The binder lies across one face of a small β-rich domain. The middle of that face is made of strands that present a greasy, partly aromatic patch, with a few polar and charged side chains set into it. Polar loops border the patch. The target is a cupin type-2 domain-containing protein from unclassified Sphingopyxis, and the binder is a 94-residue helical minibinder. Every structure and every outcome here is a computed prediction, and none of it has been measured in an assay.

Target sequence: MEKTALTWTDDVSDPLFGIWRFVDPAANVIEIGTGRFAAGQKMPETGNSQHPLREISIILEGEIETKSGGKTERLRAGDIVTIPPHQIQNSRFVADTKLVYIFFGHRRCREDEDS

Starting design: SPEEAERAFMEKMNRFLQRLVREGYIPPKAAAALVLRFRKAYREAARRHGGRREATEREAAREIARITDEYARARDLPRRTIRRWLDEALAEPD

Co-folded model of the target and the binder:
């Protein structure tokens, strides 16, 4: 059994992610961390993101406007959101925000990339 | 202008980071955090070189490569491929 606490930076220009990252035989990757982001920041900075893994985010403080899957949602403290694999998304932090993220699934290893 | 140079450089870095997100190598939140670290590296390089573009970008790219490789090593990611993609992004025209 391992226990840790959420850790937050005082410097939003260099945010701290406290992470555990595990390789699970049933799932290739599981990562959990924290994020602290300032109002006005975009994610991504321009355009859209998509990825082959599932994402879960738990909003502890603040507010995010997220556009994904043809929907726009305002996410606030107490909200939990999931973005399925390959779903195009973008977000804007409406307020200073603290969140926990979980990112997991199978990630293909490319053998030719390391040879 | 210095502001235009920074914007152009950071747009290249955003495209690089979103490529890593698209490949599943990093979560979107990590890309958002890395953008802030990269911008900080760019601005520090600009201060040291009096805003001279080529010297600034060369130093920023060196620090960004270090940050990126450290991150990739810690997560057992394909470091050669990620470095190649960074170099490709840095070589993009404005």
């Amino acid at each position: 059994m391992e226990k840790t606490a959420l850790t937050w930076t005082d410097d939003v220009s260099d945010p701290l992610f406290g992470i555990w990252r595990f390789v699970d035989p049933a799932a290739n990757v599981i990562e959990i961390g924290t994020g602290r982001f300032a109002a006005g920041q975009k994610m991504p900075e321009t355009g859209n993101s998509q990825h082959p893994l599932r994402e879960i985010s738990i909003i502890l403080e603040g507010e995010i406007e997220t556009k994904s899957g043809g929907k726009t949602e305002r996410l606030r403290a107490g909200d939990i959101v999931t973005i399925p694999p390959h779903q195009i998304q973008n977000s804007r932090f409406v307020a200073d925000t603290k969140l926990v993220y979980i990112f997991f699934g199978h990630r293909r290893c490319r053998e030719d990339e390391d040879s | 202008s210095p502001e235009e140079a920074e914007r152009a450089f950071m747009e290249k870095m955003n495209r690089f980071l979103q490529r890593l997100v698209r490949e599943g190598y990093i979560p979107p939140k990590a890309a958002a955090a890395l953008v802030l670290r990269f911008r900080k590296a760019y601005r520090e390089a600009a201060r040291r070189h009096g805003g001279r573009r080529e010297a600034t970008e060369r130093e920023a790219a060196r620090e960004i490569a270090r940050i990126t490789d450290e991150y990739a090593r810690a997560r057992d990611l394909p470091r050669r491929t990620i470095r190649r993609w960074l170099d490709e992004a840095l070589a993009e025209p404005d």

In the starting model, helix 2 of the binder sits over the strands. Binder K29 reaches target F37, M43 and L99, pairs with E55 and hydrogen-bonds to S57, while P28 and A32 pack beside it. Helix 1 runs along the target loop from P44 to H51, using N14, Q18, V21 and R22. Binder R75, on helix 3, holds target R21 and E31 at the edge. The starting design is the first current lead.

## Candidate 1: Q18Y

The mutation replaces a helix 1 glutamine with tyrosine. The Q18Y variant shows far weaker predicted binding to the target, and the current lead stays as it is. In the lead, Q18 packs on target P44 and hydrogen-bonds to S49. With Y18 the model no longer settles on a reliable placement, so there are no new contacts to read. A likely reason is that the larger ring does not fit where the slimmer glutamine lies against the loop.

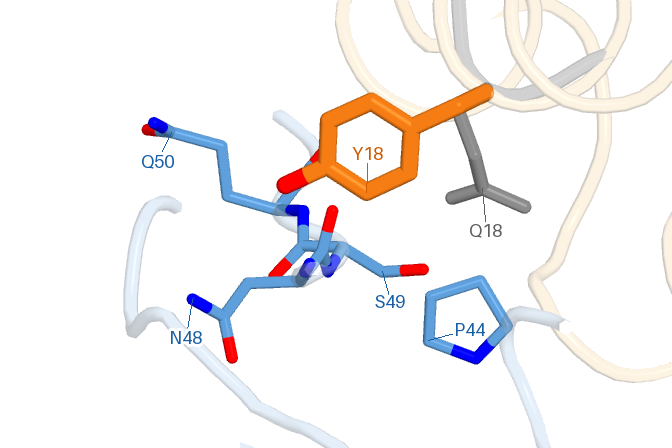
Close-up of Q18Y laid onto the earlier design's pose, with the old side chain gray, the new one orange and target residues P44, N48, S49 and Q50 blue. Only one of the repeated predictions is pictured each time, with dashes for its possible hydrogen bonds; a bond that most other predictions lack is treated as absent in the text.

## Candidate 2: P28Y

This mutation puts tyrosine in place of the proline at the start of helix 2. Per the model, binding relative to the current lead moves sharply downward, and the mutation is dropped. P28 packs on target M43, H51 and E55. Y28 yields no dependable pose, so its own contacts are unknown. The inference is again one of size: a compact side chain gives way to a much bulkier one in a contact that is already close.

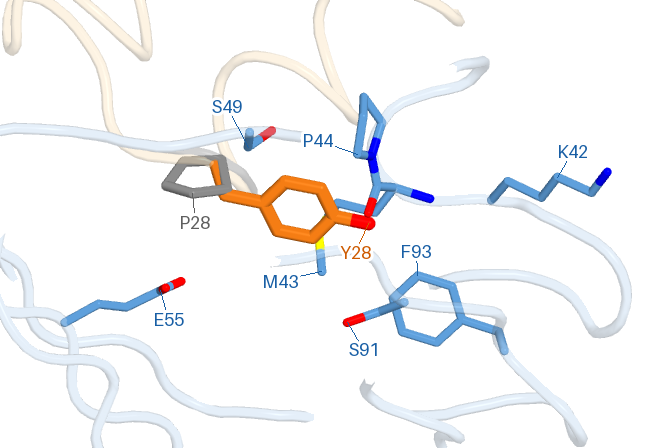
Close-up of P28Y laid onto the earlier design's pose, with target residues including M43, P44, S49 and E55.

## Candidate 3: K29Y

Here the central lysine of helix 2 becomes tyrosine. In comparison to the current lead, the binder carrying K29Y shows a predicted gain in affinity for the target, and it becomes the new lead. K29 packs on target F37, M43 and L99, with a salt bridge to E55 and a hydrogen bond to S57. Y29 gives up the salt bridge but keeps the S57 hydrogen bond, and it adds packing on F93 and Y101. Binder N14 loses its contacts with E45. An aromatic side chain that also carries a polar group plausibly suits this mostly greasy patch.

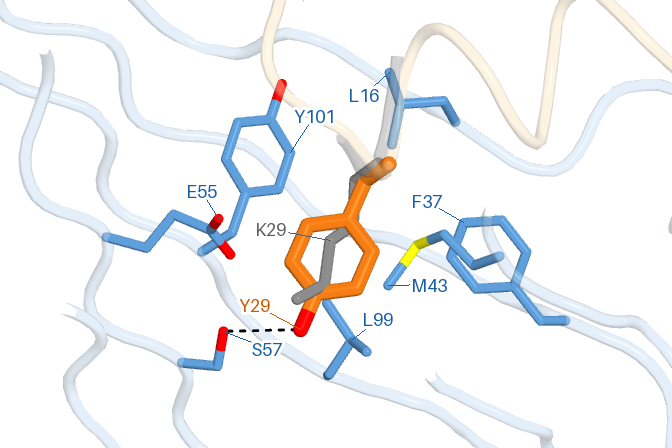
Close-up of K29Y, with target residues including F37, M43, S57, L99 and Y101.

## Candidate 4: V35Y

The mutation swaps a helix 2 valine for tyrosine, on top of Y29. Following V35Y, the binder–target complex shows improved predicted binding, and Y35 is carried forward. V35 makes only marginal contact with target E45, whereas Y35 packs against it. Binder R39 loses its salt bridge to the same glutamate, and L36 no longer packs on P15. The larger side chain probably makes better use of a thinly covered edge, though the contact changes are mixed.

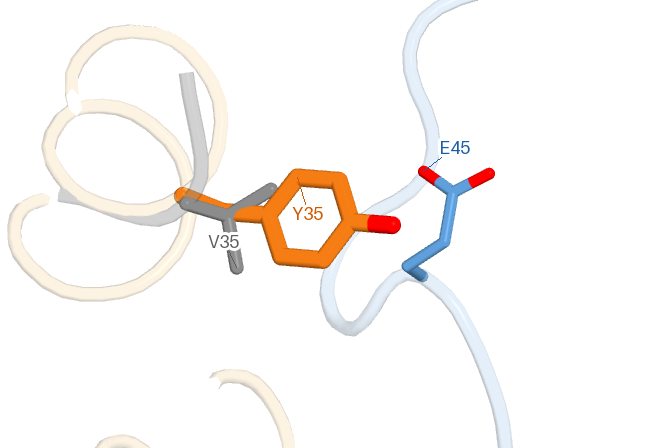
Close-up of V35Y beside target residue E45.

## Candidate 5: I26V, R75N, L77I and R80Y

Four mutations arrive together: I26V in the loop before helix 2, and R75N, L77I and R80Y in and around helices 3 and 4. With them, the binder is predicted to bind the target far less tightly, and all four are dropped. In the lead, I26 and L77 make only slight contact with target F103 and R107. R75 packs on R21 and hydrogen-bonds to it through the binder backbone, and R80 does likewise through its backbone to D112. The variant has no reliable pose. Losing the long, charged R75 side chain may contribute, but the four changes cannot be separated.

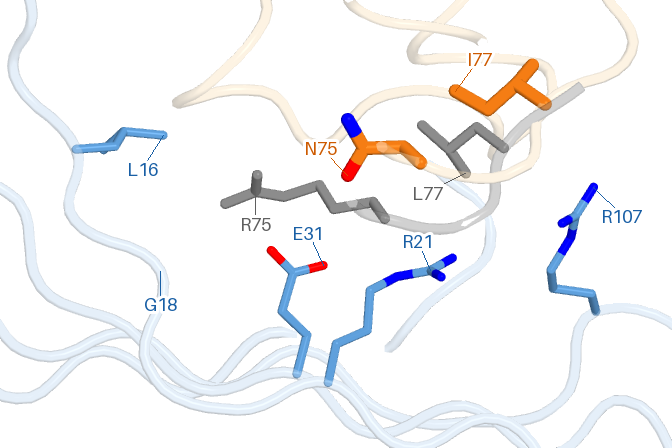
Close-up of R75N and L77I, with target residues L16, G18, R21, E31 and R107.

## Candidate 6: V21T

This mutation exchanges a helix 1 valine for threonine, a side chain of similar size but more polar. The V21T variant shows essentially unchanged predicted binding, and the lead keeps V21. Both side chains pack on target H51. Nearby, binder R22 gains packing on Q50 while Y29 loses its contact with L16. The close match in size is a plausible reason for the small effect.

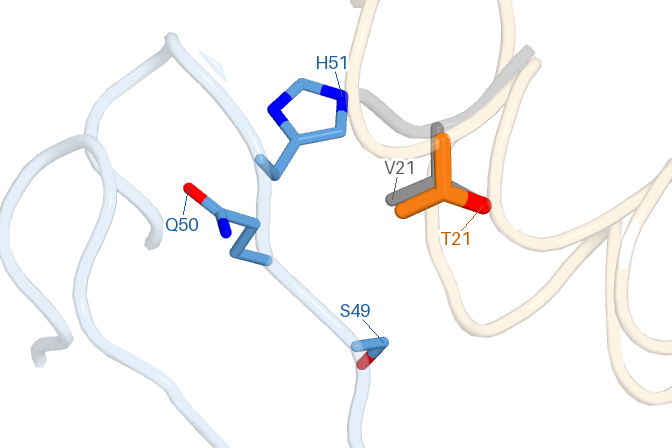
Close-up of V21T, with target residues S49, Q50 and H51.

## Candidate 7: A32L

A small alanine in the middle of helix 2 becomes leucine. Per the model, binding relative to the current lead moves neither clearly up nor down, so A32 stays. A32 packs on target M43, and its backbone hydrogen-bonds to Q41. L32 packs on both F37 and M43, but that backbone hydrogen bond disappears. The added greasy contact and the lost hydrogen bond may roughly offset each other.

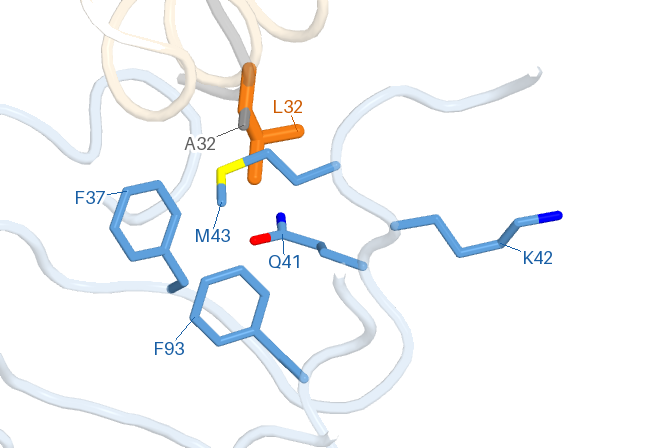
Close-up of A32L, with target residues F37, Q41, K42, M43 and F93.

## Candidate 8: Y29W

The tyrosine introduced at position 29 is replaced by tryptophan. In comparison to the current lead, the binder carrying Y29W shows a predicted loss of affinity for the target, and Y29 is retained. W29 keeps the hydrogen bond to S57 and the packing on F37, M43, F93, L99 and Y101. It gains S91 and loses L16. The contact list does not explain the loss; the larger ring system may simply fit less comfortably.

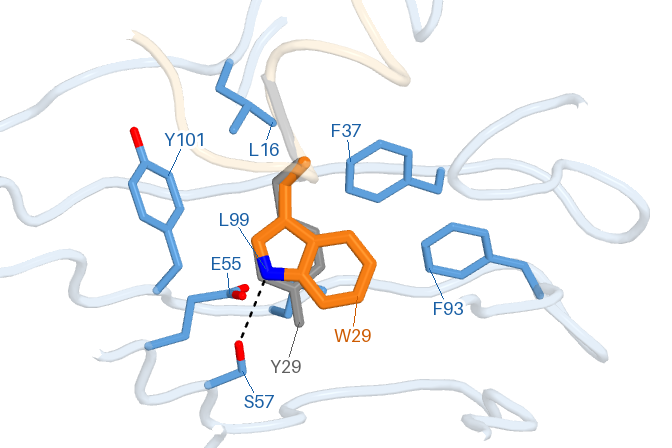
Close-up of Y29W, with target residues including F37, S57, F93, L99 and Y101.

## Candidate 9: P27T and A32L

A32L returns, now paired with P27T in the loop just before helix 2. Following both mutations, the binder–target complex shows improved predicted binding, and both are carried forward. P27 packs on target Y101 and F103, while T27 keeps only F103. L32 again packs on F37 and M43 without the backbone hydrogen bond to Q41. Binder Y29 gains F103, while P28 loses E55. Since A32L alone leaves the prediction about level, P27T seems to matter, either by itself or in combination with L32. It has not been modelled alone.

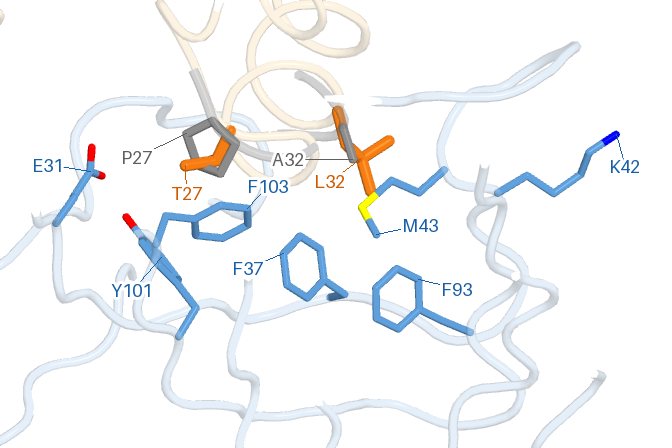
Close-up of A32L and P27T, with target residues including F37, M43, Y101 and F103.

## Candidate 10: A30G

This mutation trims a helix 2 alanine to glycine. With A30G, the binder appears in the model to bind the target about as tightly as before, and the lead is unchanged. A30 has no steady target contact, and G30 only brushes L16. Binder P28 trades packing on M43 for packing on S49. A minor effect is reasonable for a small change at a position with so little contact.

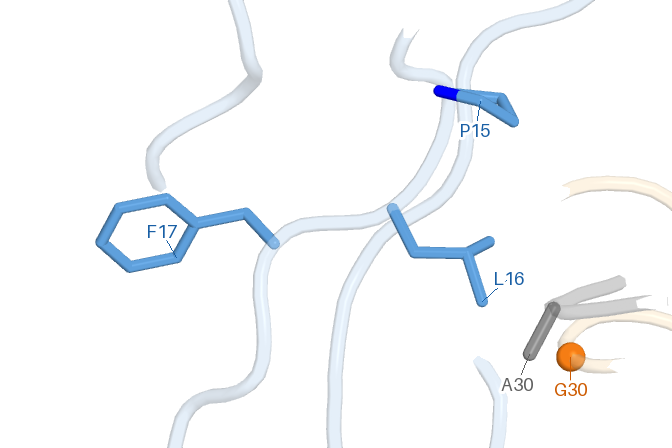
Close-up of A30G, with target residues P15, L16 and F17.

## Candidate 11: R22K, P28M, Y29M and A30V

Four mutations fall on helix 1 and the start of helix 2. The combined variant shows much reduced predicted binding, and none is kept. K22 still packs on target Q50 but loses the backbone-to-backbone hydrogen bond that R22 makes there. M28 holds M43 but gives up H51 and F103 for S49 and Q89. M29 loses F37, F103 and the hydrogen bond to S57. V30 only grazes L16. Methionine is greasy but cannot replace tyrosine's polar group, a plausible part of the loss, though the mutations cannot be judged singly.

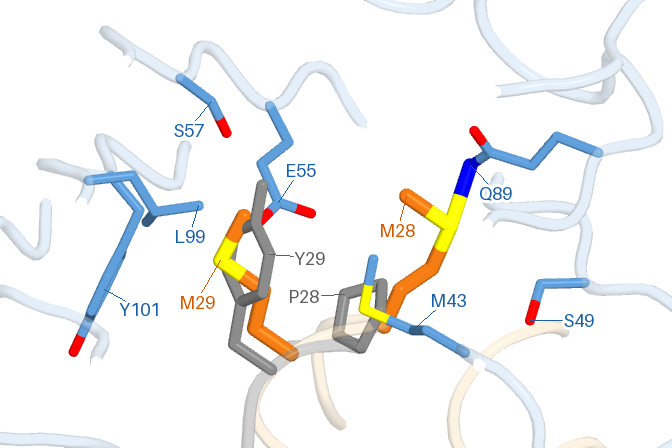
Close-up of Y29M and P28M, with target residues including M43, S49, S57, Q89 and L99.

## Candidate 12: E23A and L36F

One mutation removes a helix 1 glutamate, and the other enlarges a helix 2 leucine. Per the model, binding relative to the current lead moves downward, and both are dropped. E23 forms a salt bridge with target R110, while A23 only skims P52 and R108. L36 packs on S13, and F36 packs on Q41 instead. Losing a negative charge near target arginines is a plausible cost, but the pair does not show which mutation matters more.

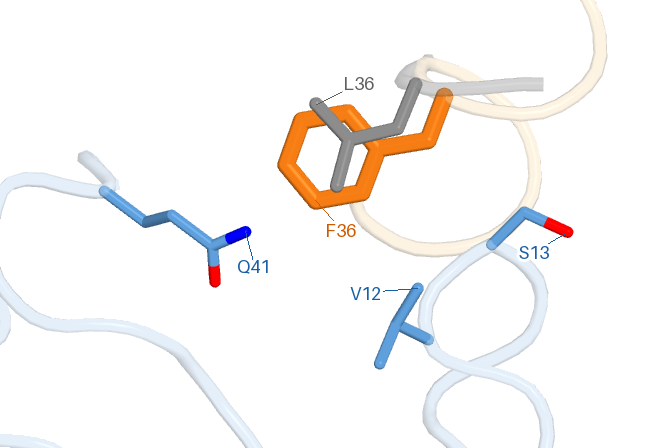
Close-up of L36F, with target residues V12, S13 and Q41.

## Candidate 13: V21T

The threonine mutation is tried again, now on the lead that carries T27 and L32. In comparison to that lead, the binder carrying V21T shows about the same predicted affinity for the target, so V21 stays. T21 packs on H51, just as V21 does. The one noted loss is binder P28's packing on M43. As in the earlier background, the two similarly sized side chains appear interchangeable.

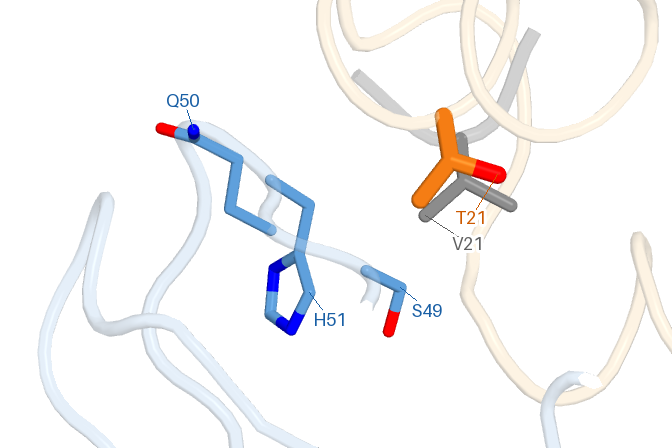
Close-up of V21T in the newer lead, with target residues S49, Q50 and H51.

## Candidate 14: P28F

Phenylalanine replaces the proline at position 28. Following P28F, the binder–target complex shows severely impaired predicted binding, and P28 remains. P28 packs on target M43, H51 and F103. F28 keeps all three and adds S49, E55 and Q89. More contact does not mean a better prediction here, and the contact list does not explain why. Bulk is the likeliest suspect.

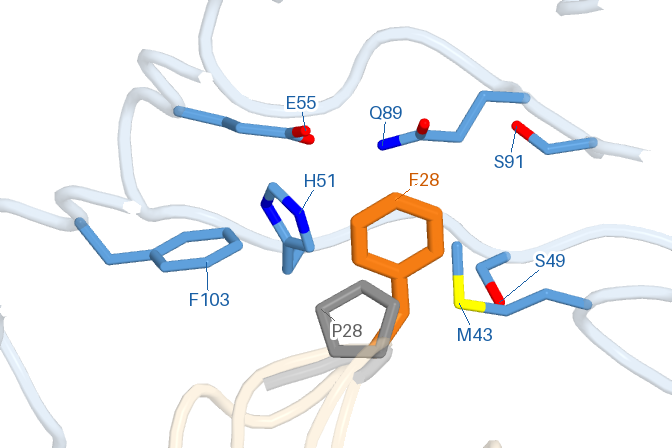
Close-up of P28F, with target residues including M43, S49, H51, Q89 and F103.

## Candidate 15: L32W

The leucine now at position 32 becomes tryptophan. With L32W, the binder is predicted to bind the target less tightly, and L32 is kept. L32 packs on F37 and M43; W32 holds both and spreads to Q41 and E45. Meanwhile binder P28 loses M43, and R75 loses its backbone hydrogen bond to R21. The larger side chain may gain its own contacts at its neighbours' expense.

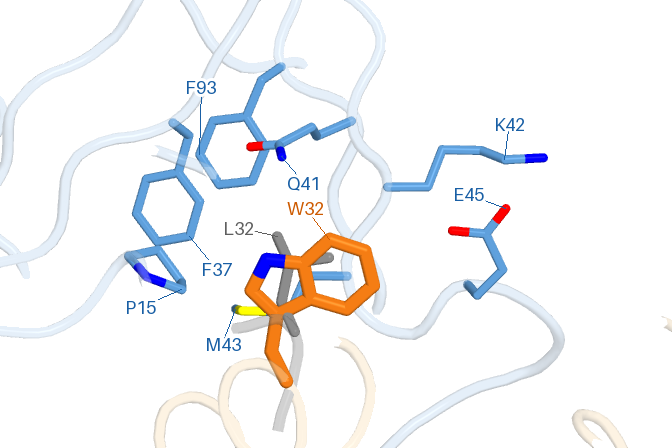
Close-up of L32W, with target residues including F37, Q41, M43 and E45.

## Candidate 16: P2R, V21T, A30G and L77A

Four mutations are combined: P2R near the start of helix 1, V21T, A30G, and L77A in the loop after helix 3. The combined variant shows improved predicted binding to the target, and all four are carried forward. T21 still packs on H51. R2, G30 and A77 have no steady target contact, and L77 only brushes R21 and R107 beforehand. The I26 backbone gains a hydrogen bond to H51, while Q18 loses one to S49. These contacts do not clearly explain the gain. V21T and A30G are each about neutral alone, and P2R and L77A are not isolated.

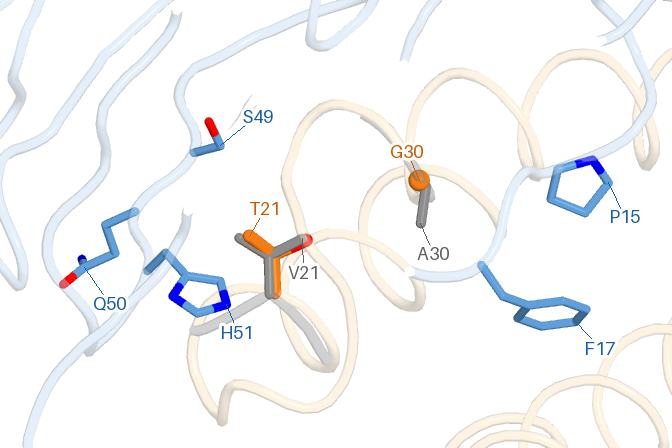
Close-up of V21T and A30G, with target residues P15, F17, S49, Q50 and H51.

## Candidate 17: E23R, Y29N, L36S and Y71H

Four mutations span all three main helices. Per the model, binding relative to the current lead moves steeply downward, and none is kept. E23 makes a salt bridge with target R108. Y29 packs on F37, M43, L99, Y101 and F103 and hydrogen-bonds to E55 and S57. L36 packs on S13, and Y71 has no steady contact. The variant has no reliable pose. Reversing the charge at 23 and shrinking the aromatic at 29 are both plausible costs, but their shares are unknown.

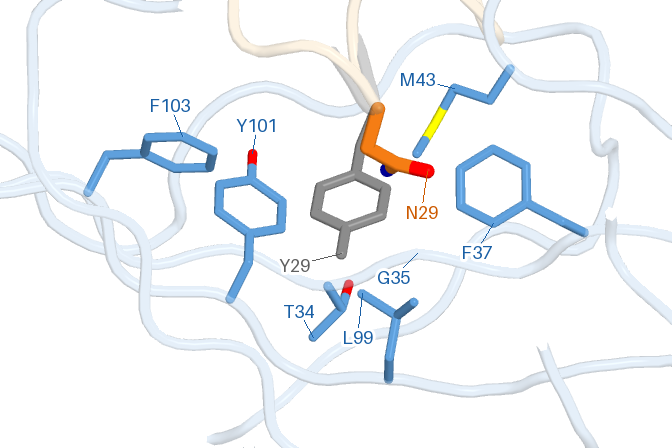
Close-up of Y29N laid onto the earlier design's pose, with target residues including F37, M43, L99, Y101 and F103.

## The final design

The overall best is candidate 16, which carries P2R, V21T, P27T, K29Y, A30G, A32L, V35Y and L77A. It is predicted to bind far better than the starting design, and its modelled interface is confident.

Final design: SREEAERAFMEKMNRFLQRLTREGYITPYGALALYLRFRKAYREAARRHGGRREATEREAAREIARITDEYARARDAPRRTIRRWLDEALAEPD

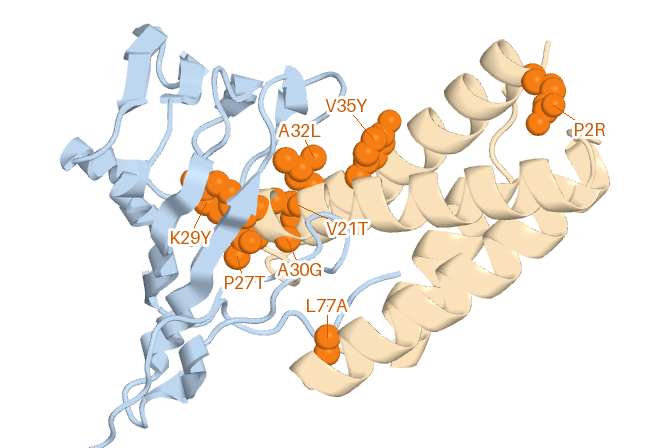
The whole final complex, with the target pale blue, the binder pale orange and the side chains that differ from the start shown as orange spheres.

## What this target wants from a binder

The predictions favor a binder whose second helix covers the strand patch around target F37, M43, L99, Y101 and F103. Position 29 is its centre. Tyrosine is favored there over lysine and tryptophan, apparently because it combines a greasy ring with a polar group at a tolerable size. Methionine and asparagine appear only in poor combinations, so the evidence against them is weaker.

Position 28 favors compact proline; tyrosine and phenylalanine are both predicted to be far worse, even though phenylalanine touches more of the target. Position 32 accepts alanine or leucine, with leucine part of a favorable pair with T27, while tryptophan is disfavored. Position 35 favors tyrosine over valine beside E45.

Along the loop, position 18 favors glutamine over tyrosine, and position 21 takes valine or threonine equally well against H51. Keeping the negative charge of E23 near the target's arginines, and R75 near E31, looks prudent, although their replacements are tested only in groups.

The broad caution is against adding bulk to contacts that are already close, and against counting contacts as proof of a better fit.